Client: The target is chorismate mutase from Rhodobacterales.

Target sequence: MARPAPETIETMADLRVCIDEIDSALVALLAERERYTNRAPALKAREGIAARAPGRIEAVLGHVRDKAAAGGLDPDLAEAMWRIMIETVIAREERVIGTEGKDG

Starting binder sequence: SPDERLIDEFEAALTDILIDLVDIVAAARTDLAAAERILARISRIAERMADRPDRTGGSRRVQNRLDAMRDNHGFGRRVVERARQ

Backbone model:
Amino acid sequence: MARPAPETIETMADLRVCIDEIDSALVALLAERERYTNRAPALKAREGIAARAPGRIEAVLGHVRDKAAAGGLDPDLAEAMWRIMIETVIAREERVIGTEGKDG
Amino acid sequence: SPDERLIDEFEAALTDILIDLVDIVAAARTDLAAAERILARISRIAERMADRPDRTGGSRRVQNRLDAMRDNHGFGRRVVERARQ
């Protein structure tokens, strides 16, 4: 069942229902993303990849900006959001696997 | 331990910068003066942490946090620069 088009919504109550549904879907995808990023420390340790990999960070942020632009989302907003997540994940990984390794 | 306390302080400073980036993005299109003030706050945080005499030259975790602060400060500068244009 598709959500009504934004321009057809007549009340804030109805708009908030749509936004809450979207937010629920976003959180579910972020939880899925976290399950995959939780796998990364073991693989990085095995392959000799550092928790903080500047080239990879640049690639991820570039990809996110490109997808944001294509979809009509502010690329600066998207990048700011991903920077928070990326830096949090990297700090957690460094506590587990240390700082040794190559860019990857 | 003293080393963990030092790392915790650098992580807290990075978190402050990351939160300020959200505020810069929110302000940049409609309130350039506010965005400039927030950028100045980010600069002060990054400089204070880079100038701390008790950071150890051998601690890679501290250096990585300083690198992250520089990176994220750079993003904040680019957002404000685009807004000036």

Consultant: All structures here are models, and every effect on binding is a computed estimate, untested by experiment.

Client: The first round is R29T+N64L+R82Q. Binder Arg29 and Arg82 form salt bridges with target Asp74 and Asp76, respectively, though Arg82 also lies near target Arg65. Binder Asn64 touches target Arg52 and hydrogen-bonds to Glu94. Which is predicted to bind more tightly, variant or starting design?

Consultant: The starting design, by far. The variant has no reliable placement. Losing polar partners for the target's acidic residues probably hurts, though no single substitution can be blamed.

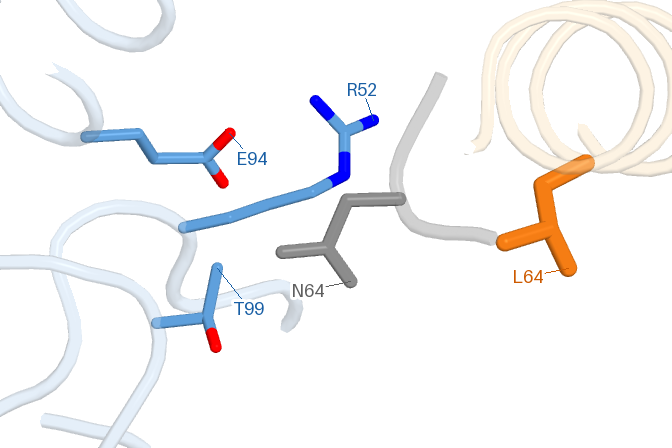
N64L overlaid on the earlier pose near target Arg52, Glu94 and Thr99, with the old side chain gray, the new one orange and target residues blue. Dashes in these pictures mark polar contacts in a single prediction; a bond that most other predictions lack is treated as absent in the text.

Client: Binder Phe75 rests against target Asp76, Glu79, Ala80 and Arg83, and binder Arg82 pairs with that Asp76. Would F75I+R82M be a step backward?

Consultant: Yes, predicted binding worsens sharply, and the model finds no convincing complex. Isoleucine may cover less than the flat ring does, and methionine cannot form the salt bridge.

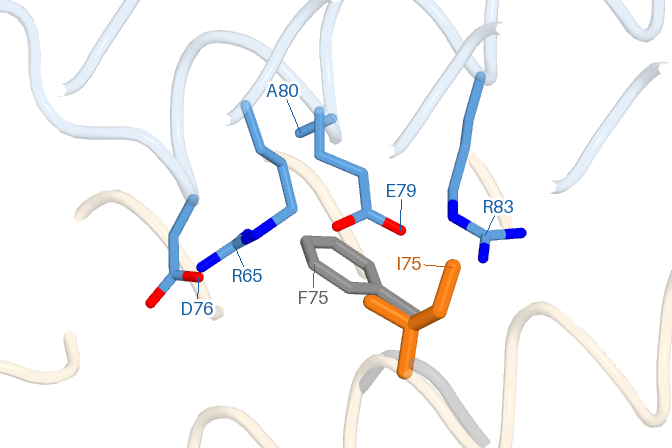
F75I overlaid on the earlier pose near target Arg65, Asp76, Glu79, Ala80 and Arg83.

Client: Binder Val22 grazes target Ile84, and binder Asp71 pairs with target Arg52. Would V22T+D71G be expected to raise or lower binding?

Consultant: Lower it greatly, most likely. The docking becomes uncertain. Glycine removes a charge and may loosen the binder's fourth helix, while threonine adds polarity beside a hydrophobic residue.

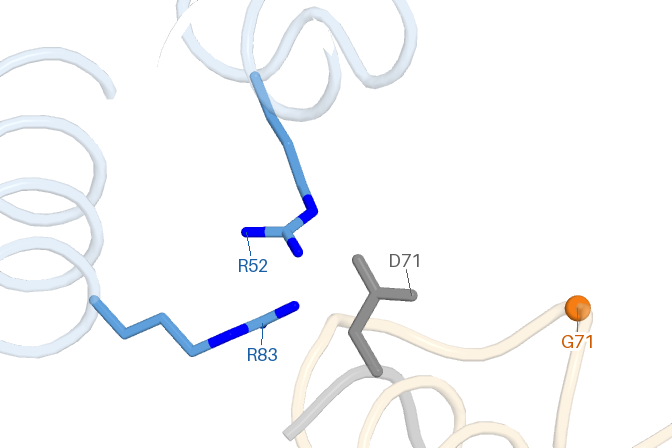
D71G overlaid on the earlier pose near target Arg52 and Arg83.

Client: Binder Arg61 lies against target Arg95, another positive residue. True or false: the R61L variant is predicted to bind less tightly than the best design so far.

Consultant: False; it is predicted to bind much more tightly, and R61L is kept. Leu61 nestles against target Glu94 and Thr99, plausibly replacing repulsion with nonpolar packing. Elsewhere, binder Asp71 switches its salt bridge from target Arg52 to Arg83 and nears Glu87, while binder Arg65 approaches target Arg95.

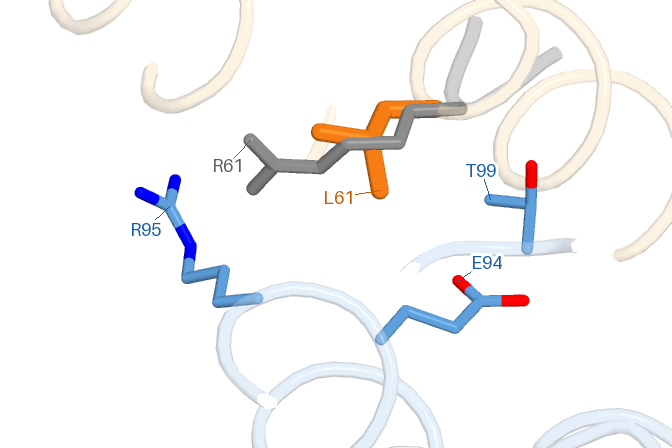
R61L with target Glu94, Arg95 and Thr99.

Client: Binder His73 makes no lasting contact with the target. Is H73R an improvement over the best design so far?

Consultant: No, it is a large predicted step backward, with no dependable binding arrangement. The contacts do not explain why.

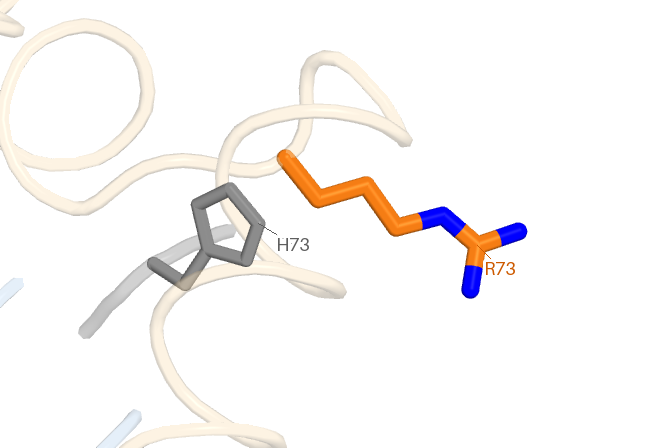
H73R overlaid on the earlier pose, with no target residue close enough to draw.

Client: Binder Asp20 and Ile42 have no regular target partners, while binder Asp71 pairs with target Arg83 near Glu87. Does D20N+I42S+D71E improve recognition of the target?

Consultant: Yes, predicted recognition improves, and all three are carried forward. Glu71 keeps the same neighbors, and Asn20 and Ser42 remain out of contact. Glutamate's longer reach might suit the salt bridge, but its share of the gain is unknown.

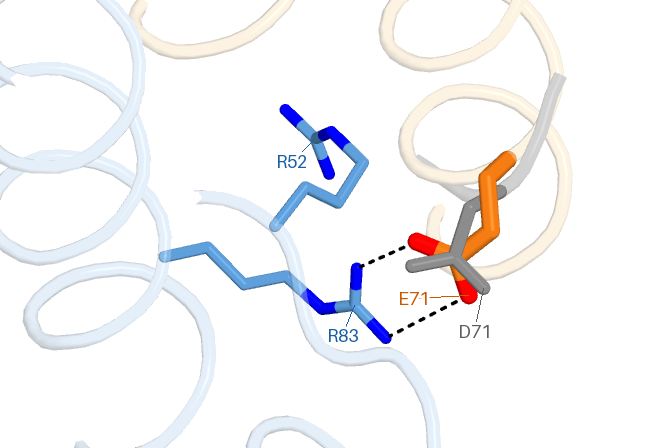
D71E with target Arg52 and Arg83.

Client: Binder Leu14 brushes target Glu87, binder Arg29 pairs with target Asp74, and binder Arg78 sits near target Arg83. Compare L14H+R29E+R78M with the best design so far: which should bind more tightly?

Consultant: The best design so far, by a wide predicted margin. The variant cannot be placed with confidence. Turning attraction to target Asp74 into repulsion is one plausible cause, and could outweigh any relief from removing binder Arg78's charge.

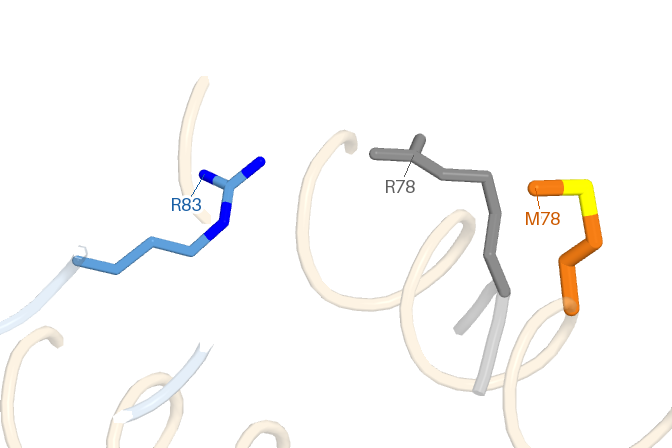
R78M overlaid on the earlier pose near target Arg83.

Client: Binder Leu21 only lightly touches target Ala80 and Arg83. Would L21A be a step backward?

Consultant: Yes, modelled binding worsens greatly. Ala21 no longer holds contact with the target, and binder Glu71 is no longer close to target Glu87. So light a contact hardly explains the drop; leucine's bulk may also support the binder's own helices.

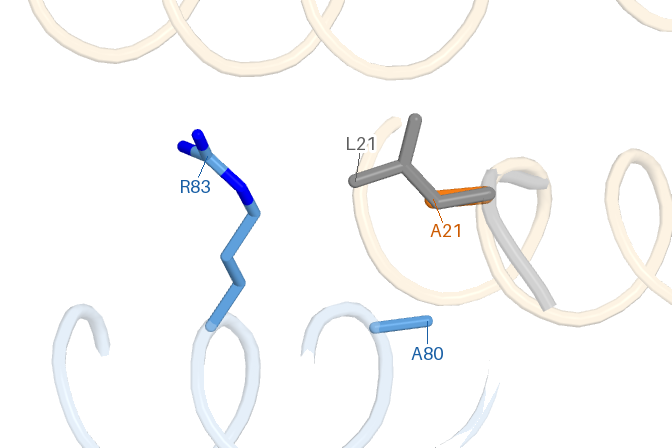
L21A with target Ala80 and Arg83.

Client: Binder Ala68 skims target Arg52 and Glu87. Binder Phe75 covers target Asp76, Glu79, Ala80 and Arg83, with binder Arg78 near that arginine. Would A68V+F75M+R78Q be expected to raise or lower binding?

Consultant: Lower it, and substantially. No trustworthy complex emerges. Both variants lacking the Phe75 ring fare poorly, suggesting that it matters, but neither tests it alone. Valine could also crowd position 68.

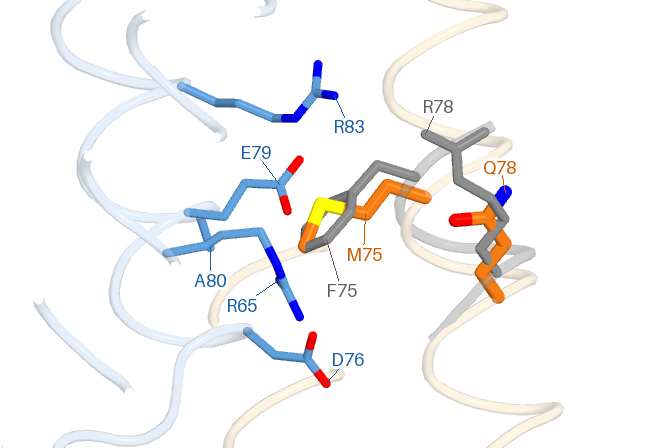
F75M and R78Q with target Arg65, Asp76, Glu79, Ala80 and Arg83.

Client: Binder Arg60 leans on target Thr99. True or false: R60V is predicted to bind less tightly than the best design so far.

Consultant: False; predicted binding is roughly equal, and Arg60 stays. Valine also rests on target Thr99, so this contact apparently needs neither length nor charge.

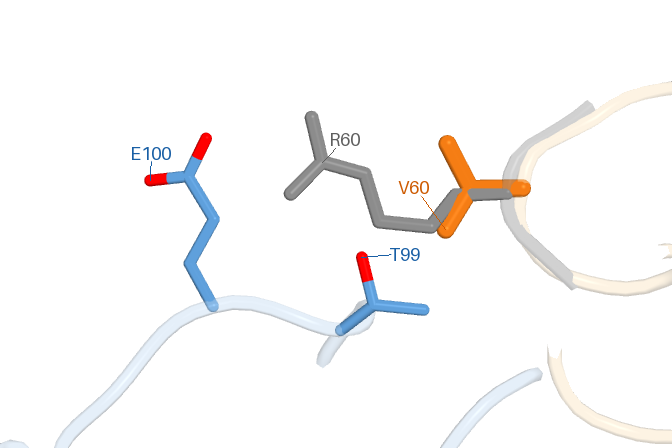
R60V with target Thr99 and Glu100.

Client: Binder Arg60 still touches target Thr99, and binder Arg78 faces the like charge of target Arg83. Is R60T+R78K an improvement?

Consultant: No, it is predicted to be on par, so neither is kept. Thr60 touches and hydrogen-bonds to target Thr99, while Lys78 has no persistent target contact. An exposed hydrogen bond may gain little over bonding to water.

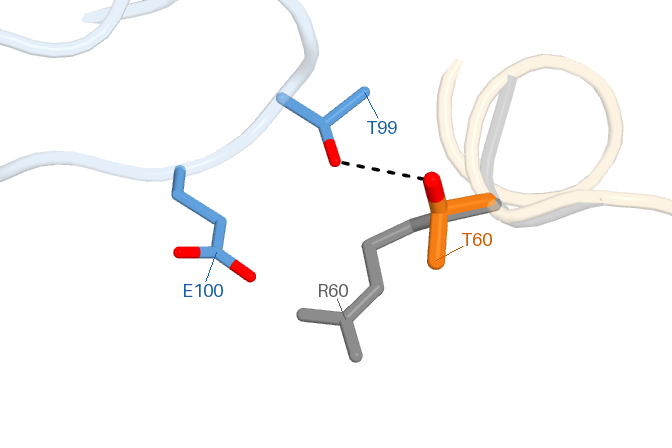
R60T with target Thr99 and Glu100.

Client: Binder Ile7 packs against target Arg95, and binder Thr56 has no stable target contact. Does I7L+T56V improve recognition?

Consultant: Yes, computed recognition improves, and both join the best design so far. Leu7 still meets target Arg95, and Val56 stays out of contact, so the contacts leave the gain unexplained. Leucine may suit the first helix better, but either substitution could be responsible.

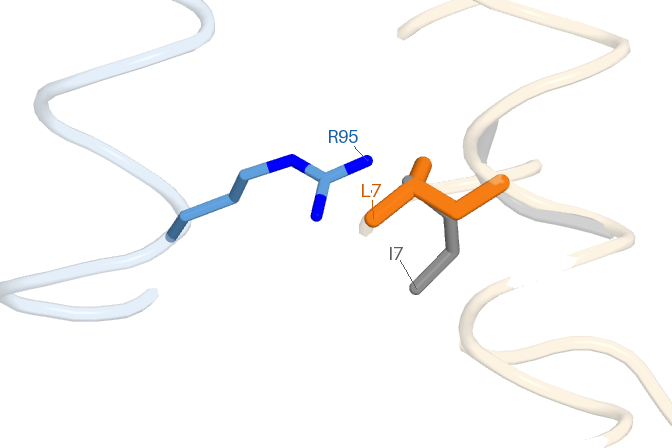
I7L with target Arg95.

Client: Binder Glu11 pairs with target Arg95, binder Leu21 grazes target Ala80 and Arg83, and binder Leu61 rests on target Glu94 and Thr99. Which should bind more tightly, E11L+L21N+L61E or the best design so far?

Consultant: The best design so far is predicted to be far stronger. Leu11 merely brushes target Ala91, Asn21 loses contact, and Glu61 keeps its neighbors but sets a negative charge beside target Glu94. Binder Leu14 gains packing on target Glu87, but binder Leu7 leaves target Arg95, and binder Arg65 loses its packing and backbone hydrogen bond with target Ala91. Lost attraction and new repulsion probably both contribute.

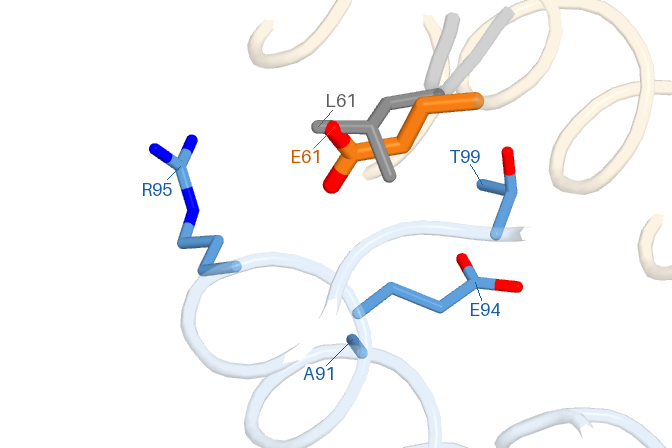
L61E with target Ala91, Glu94, Arg95 and Thr99.

Client: Would E11S alone, at the binder glutamate that pairs with target Arg95, be a step backward?

Consultant: Yes, a large one in the predictions. Ser11 makes no sustained contact. Binder Leu7 and Leu18 lose their packing on target Arg95 and Ile84, respectively, and binder Arg65 loses its hydrogen bond to target Ala91. The salt bridge seems to steady the surrounding interface.

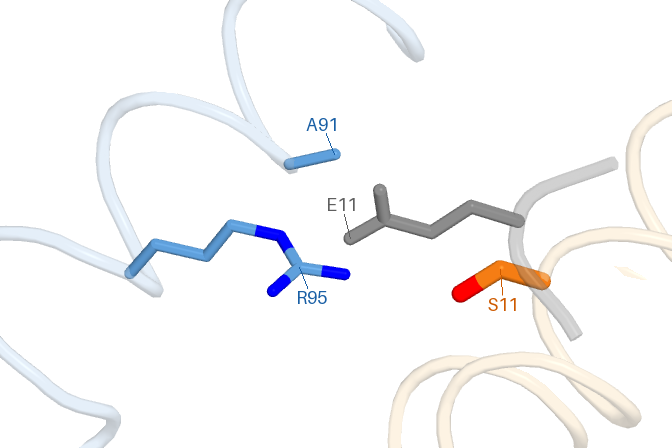
E11S with target Ala91 and Arg95.

Client: Binder Val25 sits against target Asp76 and Leu77, and binder Leu61 against target Glu94 and Thr99. Would V25K+L61Y be expected to raise or lower binding?

Consultant: Lower it considerably, most likely, with no credible docking. Lysine might seem a partner for target Asp76, but both replacements are larger and more polar, and may not fit these spots.

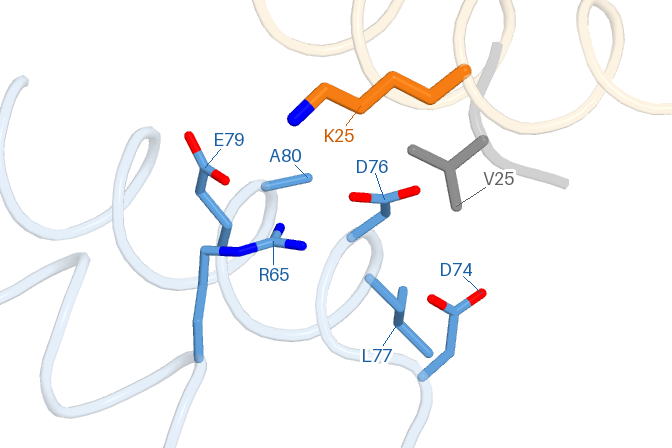
V25K with target Arg65, Asp74, Asp76, Leu77, Glu79 and Ala80.

Client: Binder Leu61 contacts target Glu94 and Thr99, and binder Asn72 hydrogen-bonds to target Arg83 and Glu87. True or false: L61I+N72Q is predicted to bind less tightly than the best design so far.

Consultant: True, much less tightly in the model, although both new residues keep those contacts. Binder Arg65 loses its hydrogen bond to the backbone of target Ala91, and binder Glu71 is no longer near target Glu87. Altered branching or extra length may shift the fourth helix, but the contacts explain this only partly.

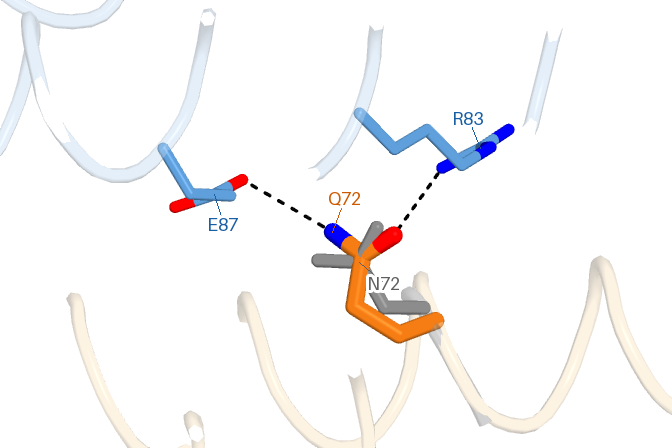
N72Q with target Arg83 and Glu87.

Client: Binder Val25 touches target Asp76 and Leu77. Binder Val79 also touches that aspartate, and binder Arg82 pairs with it. Is V25T+V79P+R82I an improvement?

Consultant: No, it is a major predicted step backward, without a well-defined complex. Proline probably disrupts the fourth helix, isoleucine cannot keep the salt bridge, and threonine makes a nonpolar contact more polar.

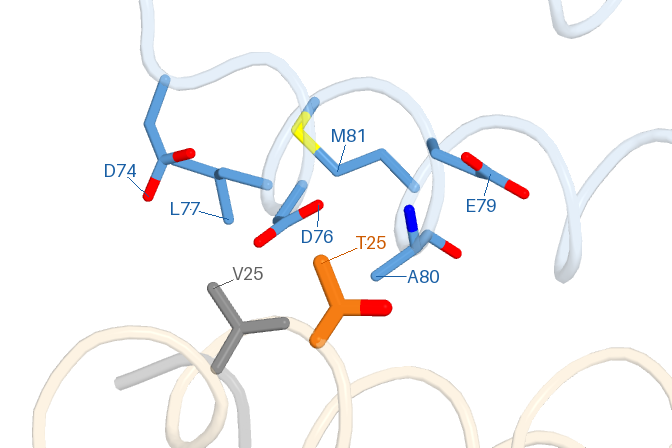
V25T overlaid on the earlier pose near target Asp74, Asp76, Leu77, Glu79, Ala80 and Met81.

Client: Which design is best overall?

Consultant: The one carrying I7L+D20N+I42S+T56V+R61L+D71E. It is predicted to bind far better than the starting design, with a confidently modelled interface.

Final binder sequence: SPDERLLDEFEAALTDILINLVDIVAAARTDLAAAERILARSSRIAERMADRPDRVGGSRLVQNRLDAMRENHGFGRRVVERARQ

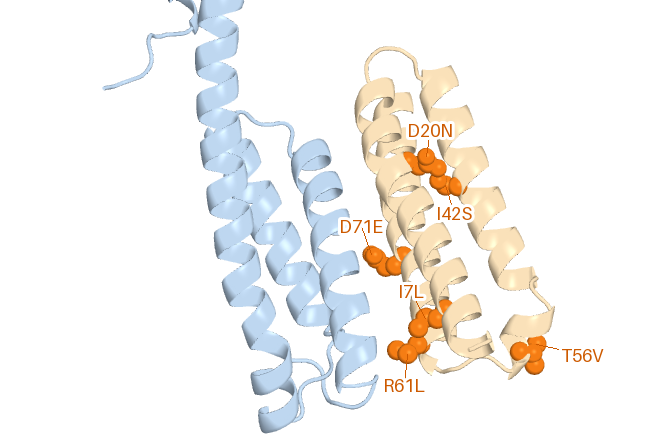
The final complex, with the target pale blue, the binder pale orange and side chains that differ from the start as orange spheres.

Client: What does this target want from a binder?

Consultant: The predictions favor nonpolar packing among matched charges, mostly from the binder's first and fourth helices. Single substitutions give the clearest support to binder Glu11 pairing with target Arg95, leucine rather than arginine at binder position 61 against target Glu94 and Thr99, and the bulk of binder Leu21.

Other features of the best model are tested only in combination, or not at all. For packing, binder Leu7 meets target Arg95, binder Leu18 meets target Arg83, Ile84 and Glu87, binder Val25 meets target Asp76 and Leu77, and binder Phe75 spreads its ring around target Ala80. Binder Arg29, Arg82 and Arg65 pair with target Asp74, Asp76 and Glu94, respectively, and binder Asp8 and Glu71 with target Arg95 and Arg83. Binder Asn64 hydrogen-bonds to target Glu94, and binder Asn72 to target Arg83 and Glu87.

Binder position 60 tolerates arginine, valine or threonine. The predictions argue against stripping salt bridges, placing either charge at binder position 61, shrinking Leu21, or putting glycine or proline in the fourth helix. They also disfavor arginine at binder position 73, so even a residue without target contacts may not be free to change.